Researcher: The target is a bacterial EfeO-type cupredoxin-like domain-containing protein: MKFLYAILLLTPLVGYATETEFTLVIKDHKFEPAELVVPAGEKVKLFVVNKDASPEEFESYTLNREKVVAGNSTIKIYIGPLKPGRYPFIGEFNQATAQGVIVAK

The starting binder is a nanobody: QVQLQESGGGLVQPGGSLRLSCAASGFTISYYIHLWVRQAPGEGREWVSVIDPVTGIGYYADSVKGRFTIARDNVKNTLYLLMDSLKSDDTAVYYCAANLPYDESDEEIQHWGQGTQVTVSS

Predicted structure:
């Protein structure tokens, strides 16, 4: 018997861990994902991974965050605890393409 | 302990040149990303230039491309902004800033200097 149905159903159960570390990737002057869901009421560590050679600035007025990331580099940004809601952000150096939103639920 | 101190601002005629300096103490500038930001009276802050700590390549806002040059001197632990062909629109307080570690946290925060005034009179 190669299948353990109880293991599959129990292993992915929500309630053992709340994700508090998340990743945004910058590539081609765009954020991926453009919409990032995070837990409301938790302090969240956000990795901003810049895969472009040029620098970018993560900027959000509603999160009160503004940090530059060098090309081919990663920075860490702490946010929250957030009330449930939508928190827009941009890439300051490429505002026309680098846009996104953090959704706290 | 950590300090960024801008200097070199002043009054200049349109078309003139200035060199701004940002002396850093308490950390080594070549390890961290640095930028110049400006704020004109009644305006929000506007990024001007950033230097990549690894490559040393400068990047510029569209409003200053071809006129401004960011540079650094690792021996003097000093960041520079070389400003040419100055215009009245360049009148602002200029700040240098850096992303630096925040105490024992792995979080980095953006540290700012006190600013230096640049005035381009018509």
């Amino acid at each position: 018997m190669k299948f353990l149905y109880a293991i599959l159903l129990l292993t992915p159960l929500v309630g053992y861990a709340t994700e508090t570390e998340f990743t945004l990737v910058i590539k081609d002057h765009k954020f991926e994902p453009a919409e990032l869901v995070v837990p409301a009421g938790e302090k969240v560590k956000l990795f901003v991974v810049n895969k472009d050679a040029s620098p970018e600035e993560f900027e959000s007025y509603t999160l009160n965050r503004e940090k530059v990331v060098a090309g081919n580099s990663t920075i860490k940004i702490y946010i929250g605890p957030l009330k449930p809601g939508r928190y827009p952000f941009i890439g300051e150096f490429n505002q026309a393409t680098a846009q996104g939103v953090i959704v706290a639920k | 302990q950590v300090q960024l101190q801008e200097s070199g601002g002043g009054l200049v005629q349109p078309g003139g040149s200035l060199r701004l300096s940002c002396a850093a103490s308490g950390f080594t500038i070549s390890y961290y990303i640095h930028l110049w930001v400006r704020q004109a009276p009644g305006e929000g802050r506007e990024w001007v230039s950033v230097i990549d700590p690894v490559t040393g390549i400068g990047y510029y806002a569209d409003s200053v491309k071809g006129r401004f040059t960011i540079a650094r001197d690792n021996v003097k632990n000093t960041l520079y902004l070389l400003m040419d062909s100055l215009k009245s629109d360049d009148t602002a307080v200029y700040y240098c800033a850096a992303n630096l570690p925040y105490d024992e946290s792995d979080e980095e925060i953006q540290h700012w200097g006190q600013g230096t005034q640049v005035t381009v009179s018509s």

Where do they meet?

Modeller: On target strands carrying K67, V68, K76 and Y78, and loops carrying A53 to P55, A70, E92 and F93. The nanobody uses all three CDRs and framework W47. Numbering is sequential along each chain. All structures and binding outcomes here come from computed complexes, not measurements.

Researcher: Binder E107, in CDR3, forms a salt bridge with target K67 and lies against Y78. What does E107M do to the strength of the complex?

Modeller: It is predicted to weaken it. No reliable pose emerges, but methionine cannot form a salt bridge, so the lost charge probably matters.

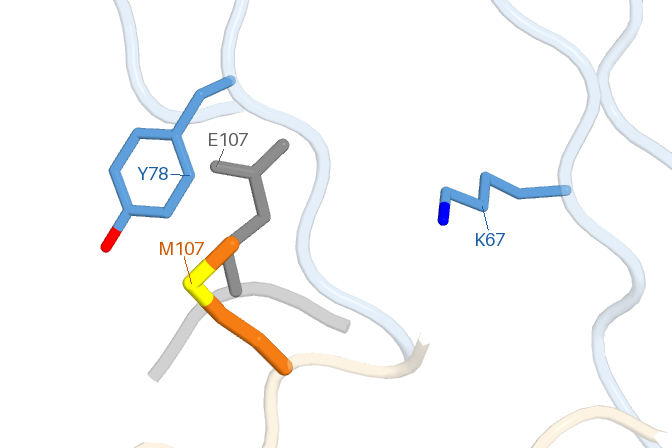
E107M beside target K67 and Y78, with the old side chain gray, the new one orange and target residues blue. In every panel, a dashed line is a polar contact in that particular model; only those that persist from model to model count as bonds in the text.

Researcher: Binder D52, in CDR2, grazes target A53, A70 and G71. What's the binding verdict on D52Y?

Modeller: Unfavorable: weaker predicted binding. The mutant's placement is uncertain; perhaps a ring is too bulky beside these loops.

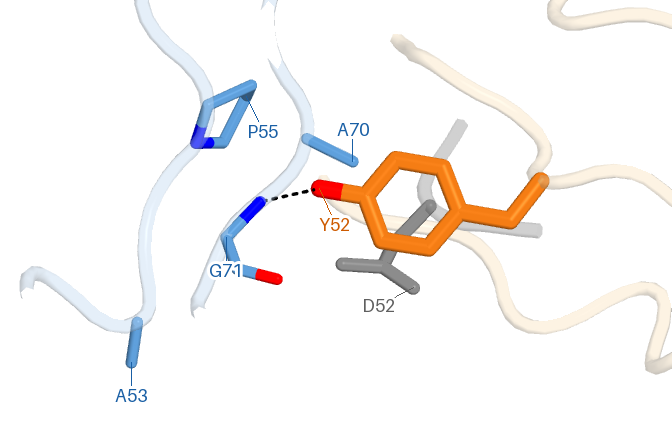
D52Y with target A53, P55, A70 and G71.

Researcher: Binder L35, in CDR1, rests on target V68. Is L35G a gain or a loss?

Modeller: A predicted loss, with no dependable pose. Glycine presumably leaves a gap where leucine supplies hydrophobic contact.

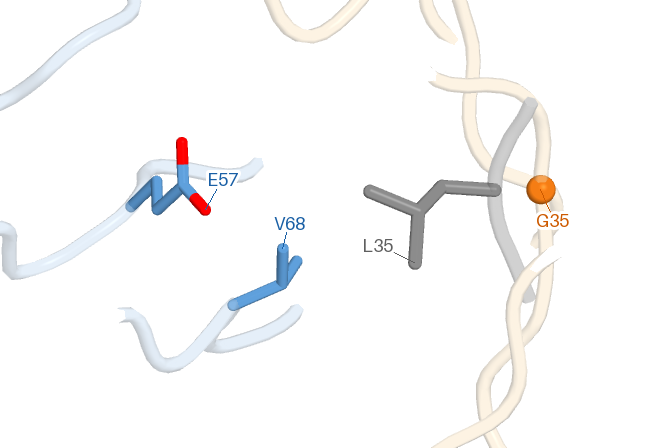
L35G with target E57 and V68.

Researcher: Binder Q110, in CDR3, brushes target E57, E66, K67 and V68. What does Q110K do to the complex?

Modeller: It strengthens it in the prediction. Lysine forms salt bridges with target E57 and E66, so a positive charge appears to suit this acidic patch. This mutant becomes the template, the best design so far, on which further mutations are made.

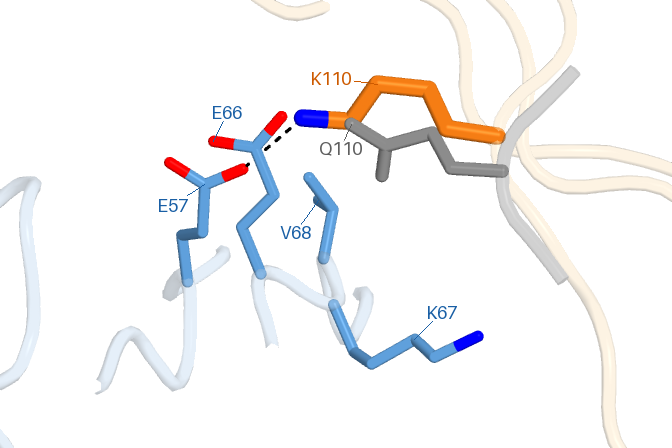
Q110K with target E57, E66, K67 and V68.

Researcher: Binder V50, in CDR2, sits against target P55 and F93. What's the verdict on V50W?

Modeller: Indifferent: no real change in predicted binding. The nanobody adopts a different pose, with tryptophan against target P55, A70 and G71, possibly trading one set of contacts for a comparable one. The template keeps valine.

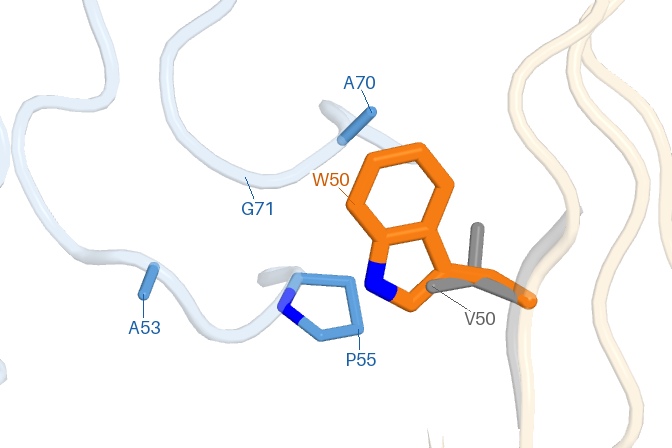
V50W with target A53, P55, A70 and G71, the old binder overlaid on the new pose.

Researcher: Binder D106, in CDR3, lies against target K76, pairs with its charge and hydrogen-bonds to Y78. Is D106N a gain or a loss?

Modeller: Seemingly neither; a computed wash. Asparagine holds no steady target contact, which suggests this template can spare those interactions.

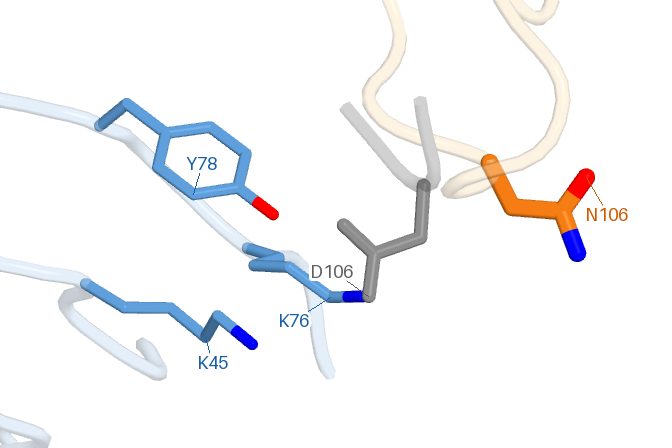
D106N with target K45, K76 and Y78.

Researcher: And what does D106S do, replacing that same partner of target K76 and Y78?

Modeller: Nothing notable is predicted. Serine also makes no lasting contact, supporting the same reading. Aspartate stays.

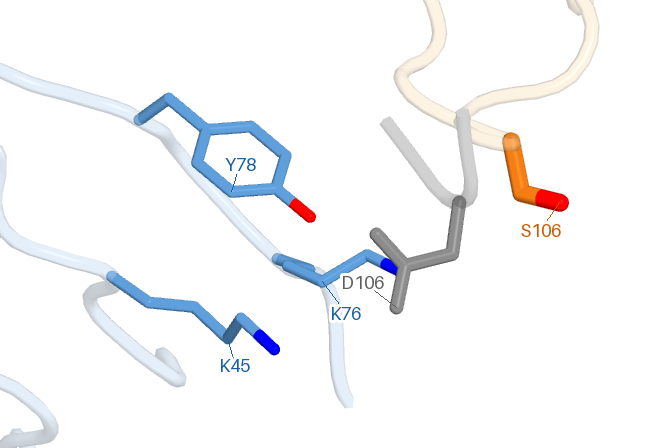
D106S with target K45, K76 and Y78.

Researcher: Binder N99, in CDR3, touches target V68 and hydrogen-bonds to its backbone. What's the verdict on N99D?

Modeller: Favorable: stronger predicted binding. Aspartate keeps both contacts, although it sits near the like charge of target E57. New hydrogen bonds join binder W47 to the target E92 backbone, the binder L100 backbone to target K67, and binder E104 to target Y78. Meanwhile binder L35 leaves target V68, and binder E107 leaves target K67 and Y78. The benefit may lie in this wider rearrangement, since the local contacts don't explain it. N99D joins the template.

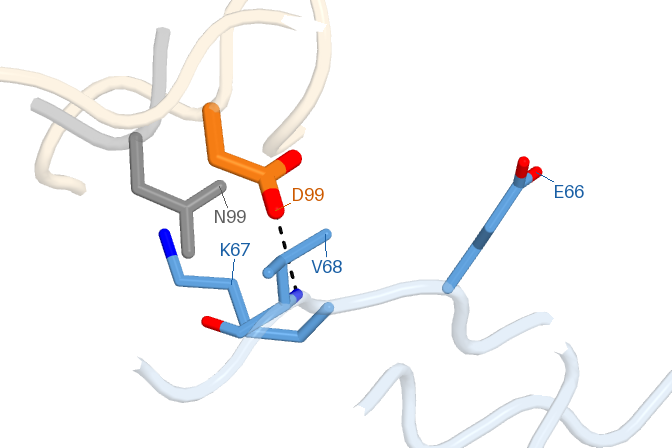
N99D with target E66, K67 and V68.

Researcher: Binder Y59, in CDR2, covers target S54 and P55 and hydrogen-bonds to the A53 backbone. Is Y59A a gain or a loss?

Modeller: A large predicted loss. Alanine scarcely reaches target P55. Binder W47 loses target E92 and binder V50 loses F93, and some new packing elsewhere apparently cannot compensate. The ring probably helps seat this whole side of the interface.

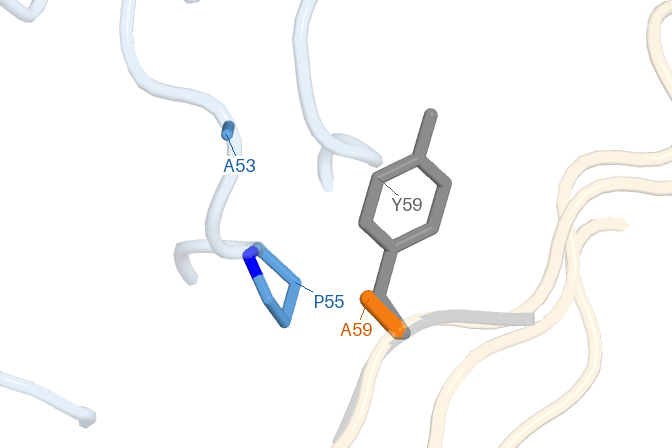
Y59A with target A53 and P55, the old binder overlaid on the new pose.

Researcher: Binder Y102, in CDR3, leans on target K67. What does Y102D do to the complex?

Modeller: It is predicted to strengthen it. Aspartate itself makes no steady target contact, but binder D106 bonds with target K76 and Y78 again, and binder I33 reaches target P55. Binder D99 is no longer close to target E57, while the hydrogen bonds from binder L100 and E104 disappear. The effect looks indirect, perhaps a resettling of CDR3. Y102D is carried forward.

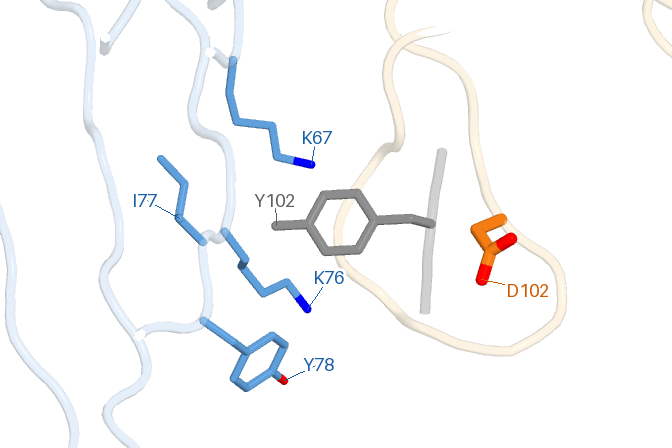
Y102D with target K67, K76, I77 and Y78.

Researcher: Binder E107 now forms salt bridges with target R65 and K67, lies against K67, I77 and Y78, and hydrogen-bonds to the Y78 backbone. What's the verdict on E107A?

Modeller: Very unfavorable: much weaker predicted binding. Alanine keeps none of those contacts. Together with E107M, this suggests the basic patch needs a negative charge as well as reach.

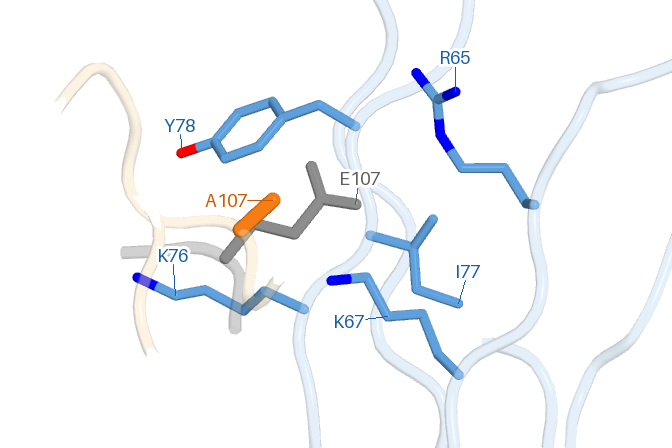
E107A with target R65, K67, K76, I77 and Y78.

Researcher: Binder D52 only skims target A53 and G71 in this template. Is D52L a gain or a loss?

Modeller: A heavy predicted loss, without a trustworthy pose. Such light contacts don't explain it, but leucine and tyrosine both add bulk and remove charge, and either change could be responsible.

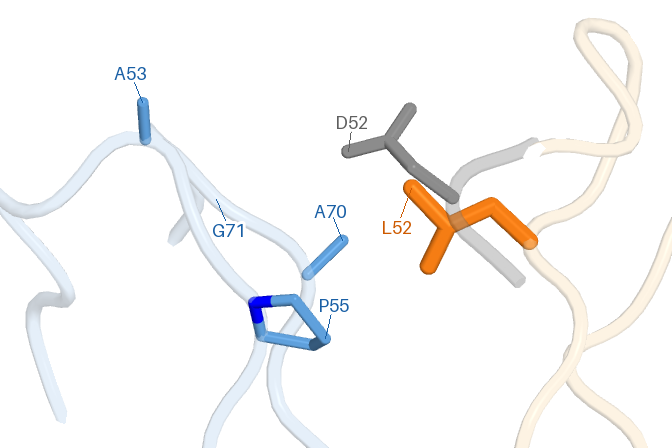
D52L with target A53, P55, A70 and G71.

Researcher: Binder L35 now rests on target F93. What does L35Y do to the complex?

Modeller: It weakens it greatly in the prediction. Tyrosine contacts target V68 instead, and binder D99 loses its packing there, although binder D106 gains a salt bridge with target K45. The larger ring may crowd its neighbor.

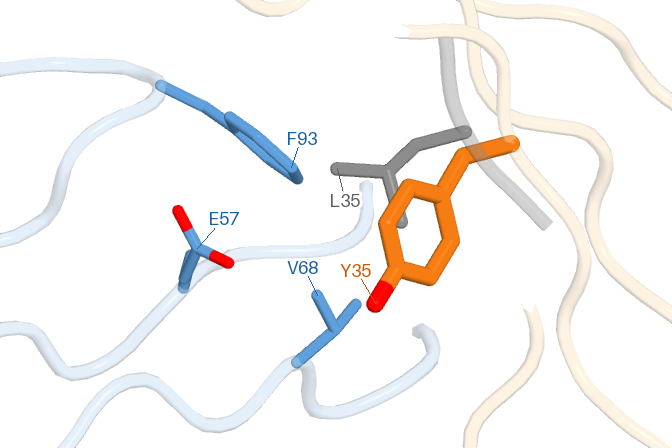
L35Y with target E57, V68 and F93.

Researcher: Binder E108, in CDR3, hydrogen-bonds through its backbone to target K67. What's the verdict on E108R?

Modeller: Favorable: stronger computed binding. The backbone bond is unchanged, so the contacts offer no explanation. Reversing the charge might ease repulsion within a very acidic CDR3. The template takes E108R.

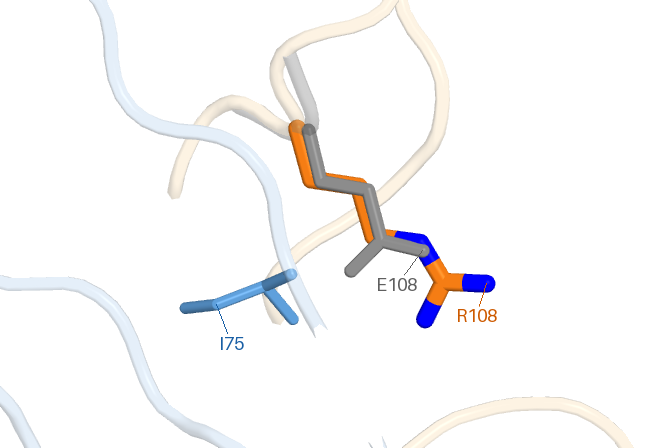
E108R with target I75.

Researcher: Binder D99 still touches target V68 and bonds to its backbone. Is D99G a gain or a loss?

Modeller: A large predicted loss. Glycine hardly meets V68, the pose shifts, and binder D106 loses its bonds to target K76 and Y78, though new contacts form elsewhere. Asparagine and aspartate both bond to the V68 backbone, which probably holds CDR3 in place.

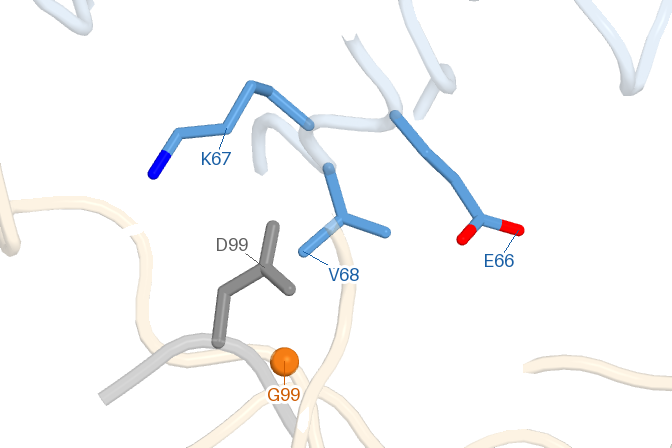
D99G with target E66, K67 and V68.

Researcher: What does D99Y do, starting from the same contacts with target V68?

Modeller: It is predicted to weaken the complex. Tyrosine lies against target E57 and V68 and hydrogen-bonds to E57, but the V68 backbone bond is gone. Binder K110 gains a salt bridge with target E66, while binder D106 loses target Y78 and binder E107 loses I77. Again, a short polar side chain seems to position the loop better.

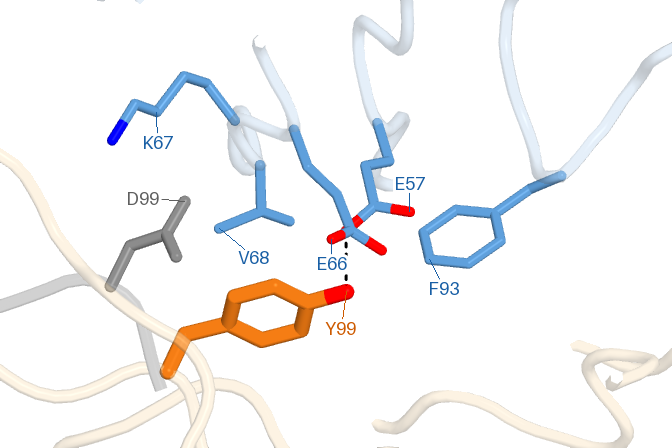
D99Y with target E57, E66, K67, V68 and F93.

Researcher: Back at binder L35, against target F93, what's the verdict on L35R?

Modeller: Very unfavorable: far weaker predicted binding. Arginine pairs with target E57 and touches V68, and other salt bridges appear, so the contacts alone don't explain it. Burying a long, charged side chain may be costly. With glycine and tyrosine also worse, the position seems to suit a medium-sized hydrophobic residue.

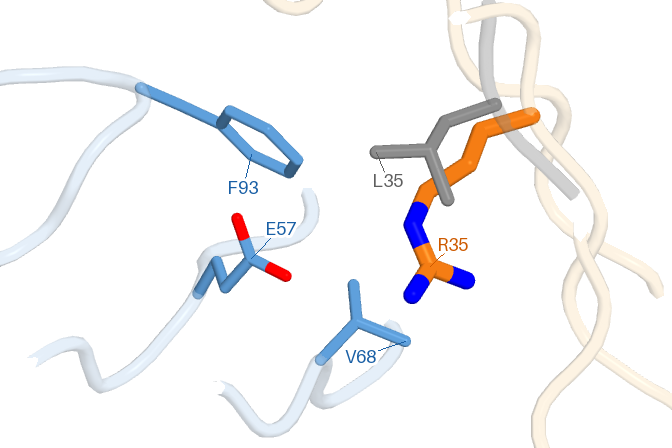
L35R with target E57, V68 and F93.

Researcher: Binder D106 now lies against target K76 and Y78, with a salt bridge to the first and a hydrogen bond to the second. Is D106G a gain or a loss?

Modeller: A predicted loss. Glycine only brushes target K76. Asparagine and serine are tolerated in an earlier template without those contacts, so either the contacts matter more now or glycine makes the loop too flexible.

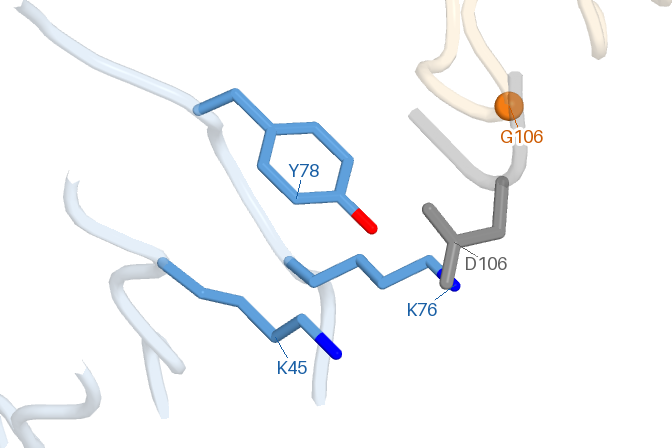
D106G with target K45, K76 and Y78.

Researcher: Which design ranks best overall?

Modeller: N99D+Y102D+E108R+Q110K, which has a confidently modelled interface and is predicted to bind far better than the start: QVQLQESGGGLVQPGGSLRLSCAASGFTISYYIHLWVRQAPGEGREWVSVIDPVTGIGYYADSVKGRFTIARDNVKNTLYLLMDSLKSDDTAVYYCAADLPDDESDERIKHWGQGTQVTVSS

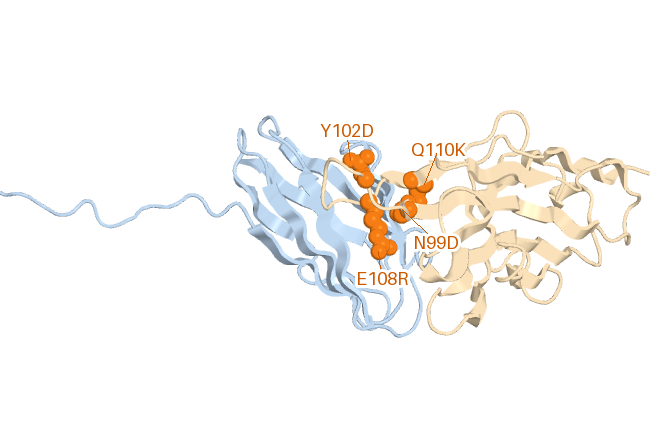
The whole final complex, with the target pale blue, the binder pale orange and side chains that differ from the start as orange spheres.

Researcher: What does this target want from a binder?

Modeller: Along the strands, the predictions favor matched charges: glutamate at binder 107 for target R65 and K67, and lysine at binder 110 near target E57 and E66. They favor a short polar residue at binder 99, preferably aspartate, bonding to the target V68 backbone. Binder D106 suits target K76 and Y78, though its importance may depend on the template. Binder D102 and R108 appear to help indirectly.

Against the loops, they favor leucine at binder 35 for target F93, tyrosine at binder 59 over target S54 and P55, and aspartate at binder 52, which hydrogen-bonds to the target G71 backbone in the best design. Binder I33, W47, V50 and P53 supply further packing.

They disfavor removing the charge at binder 107, shrinking 59 to alanine, placing glycine at 35, 99 or 106, and adding bulk at 35, 52 or 99, even where the larger side chain makes new contacts.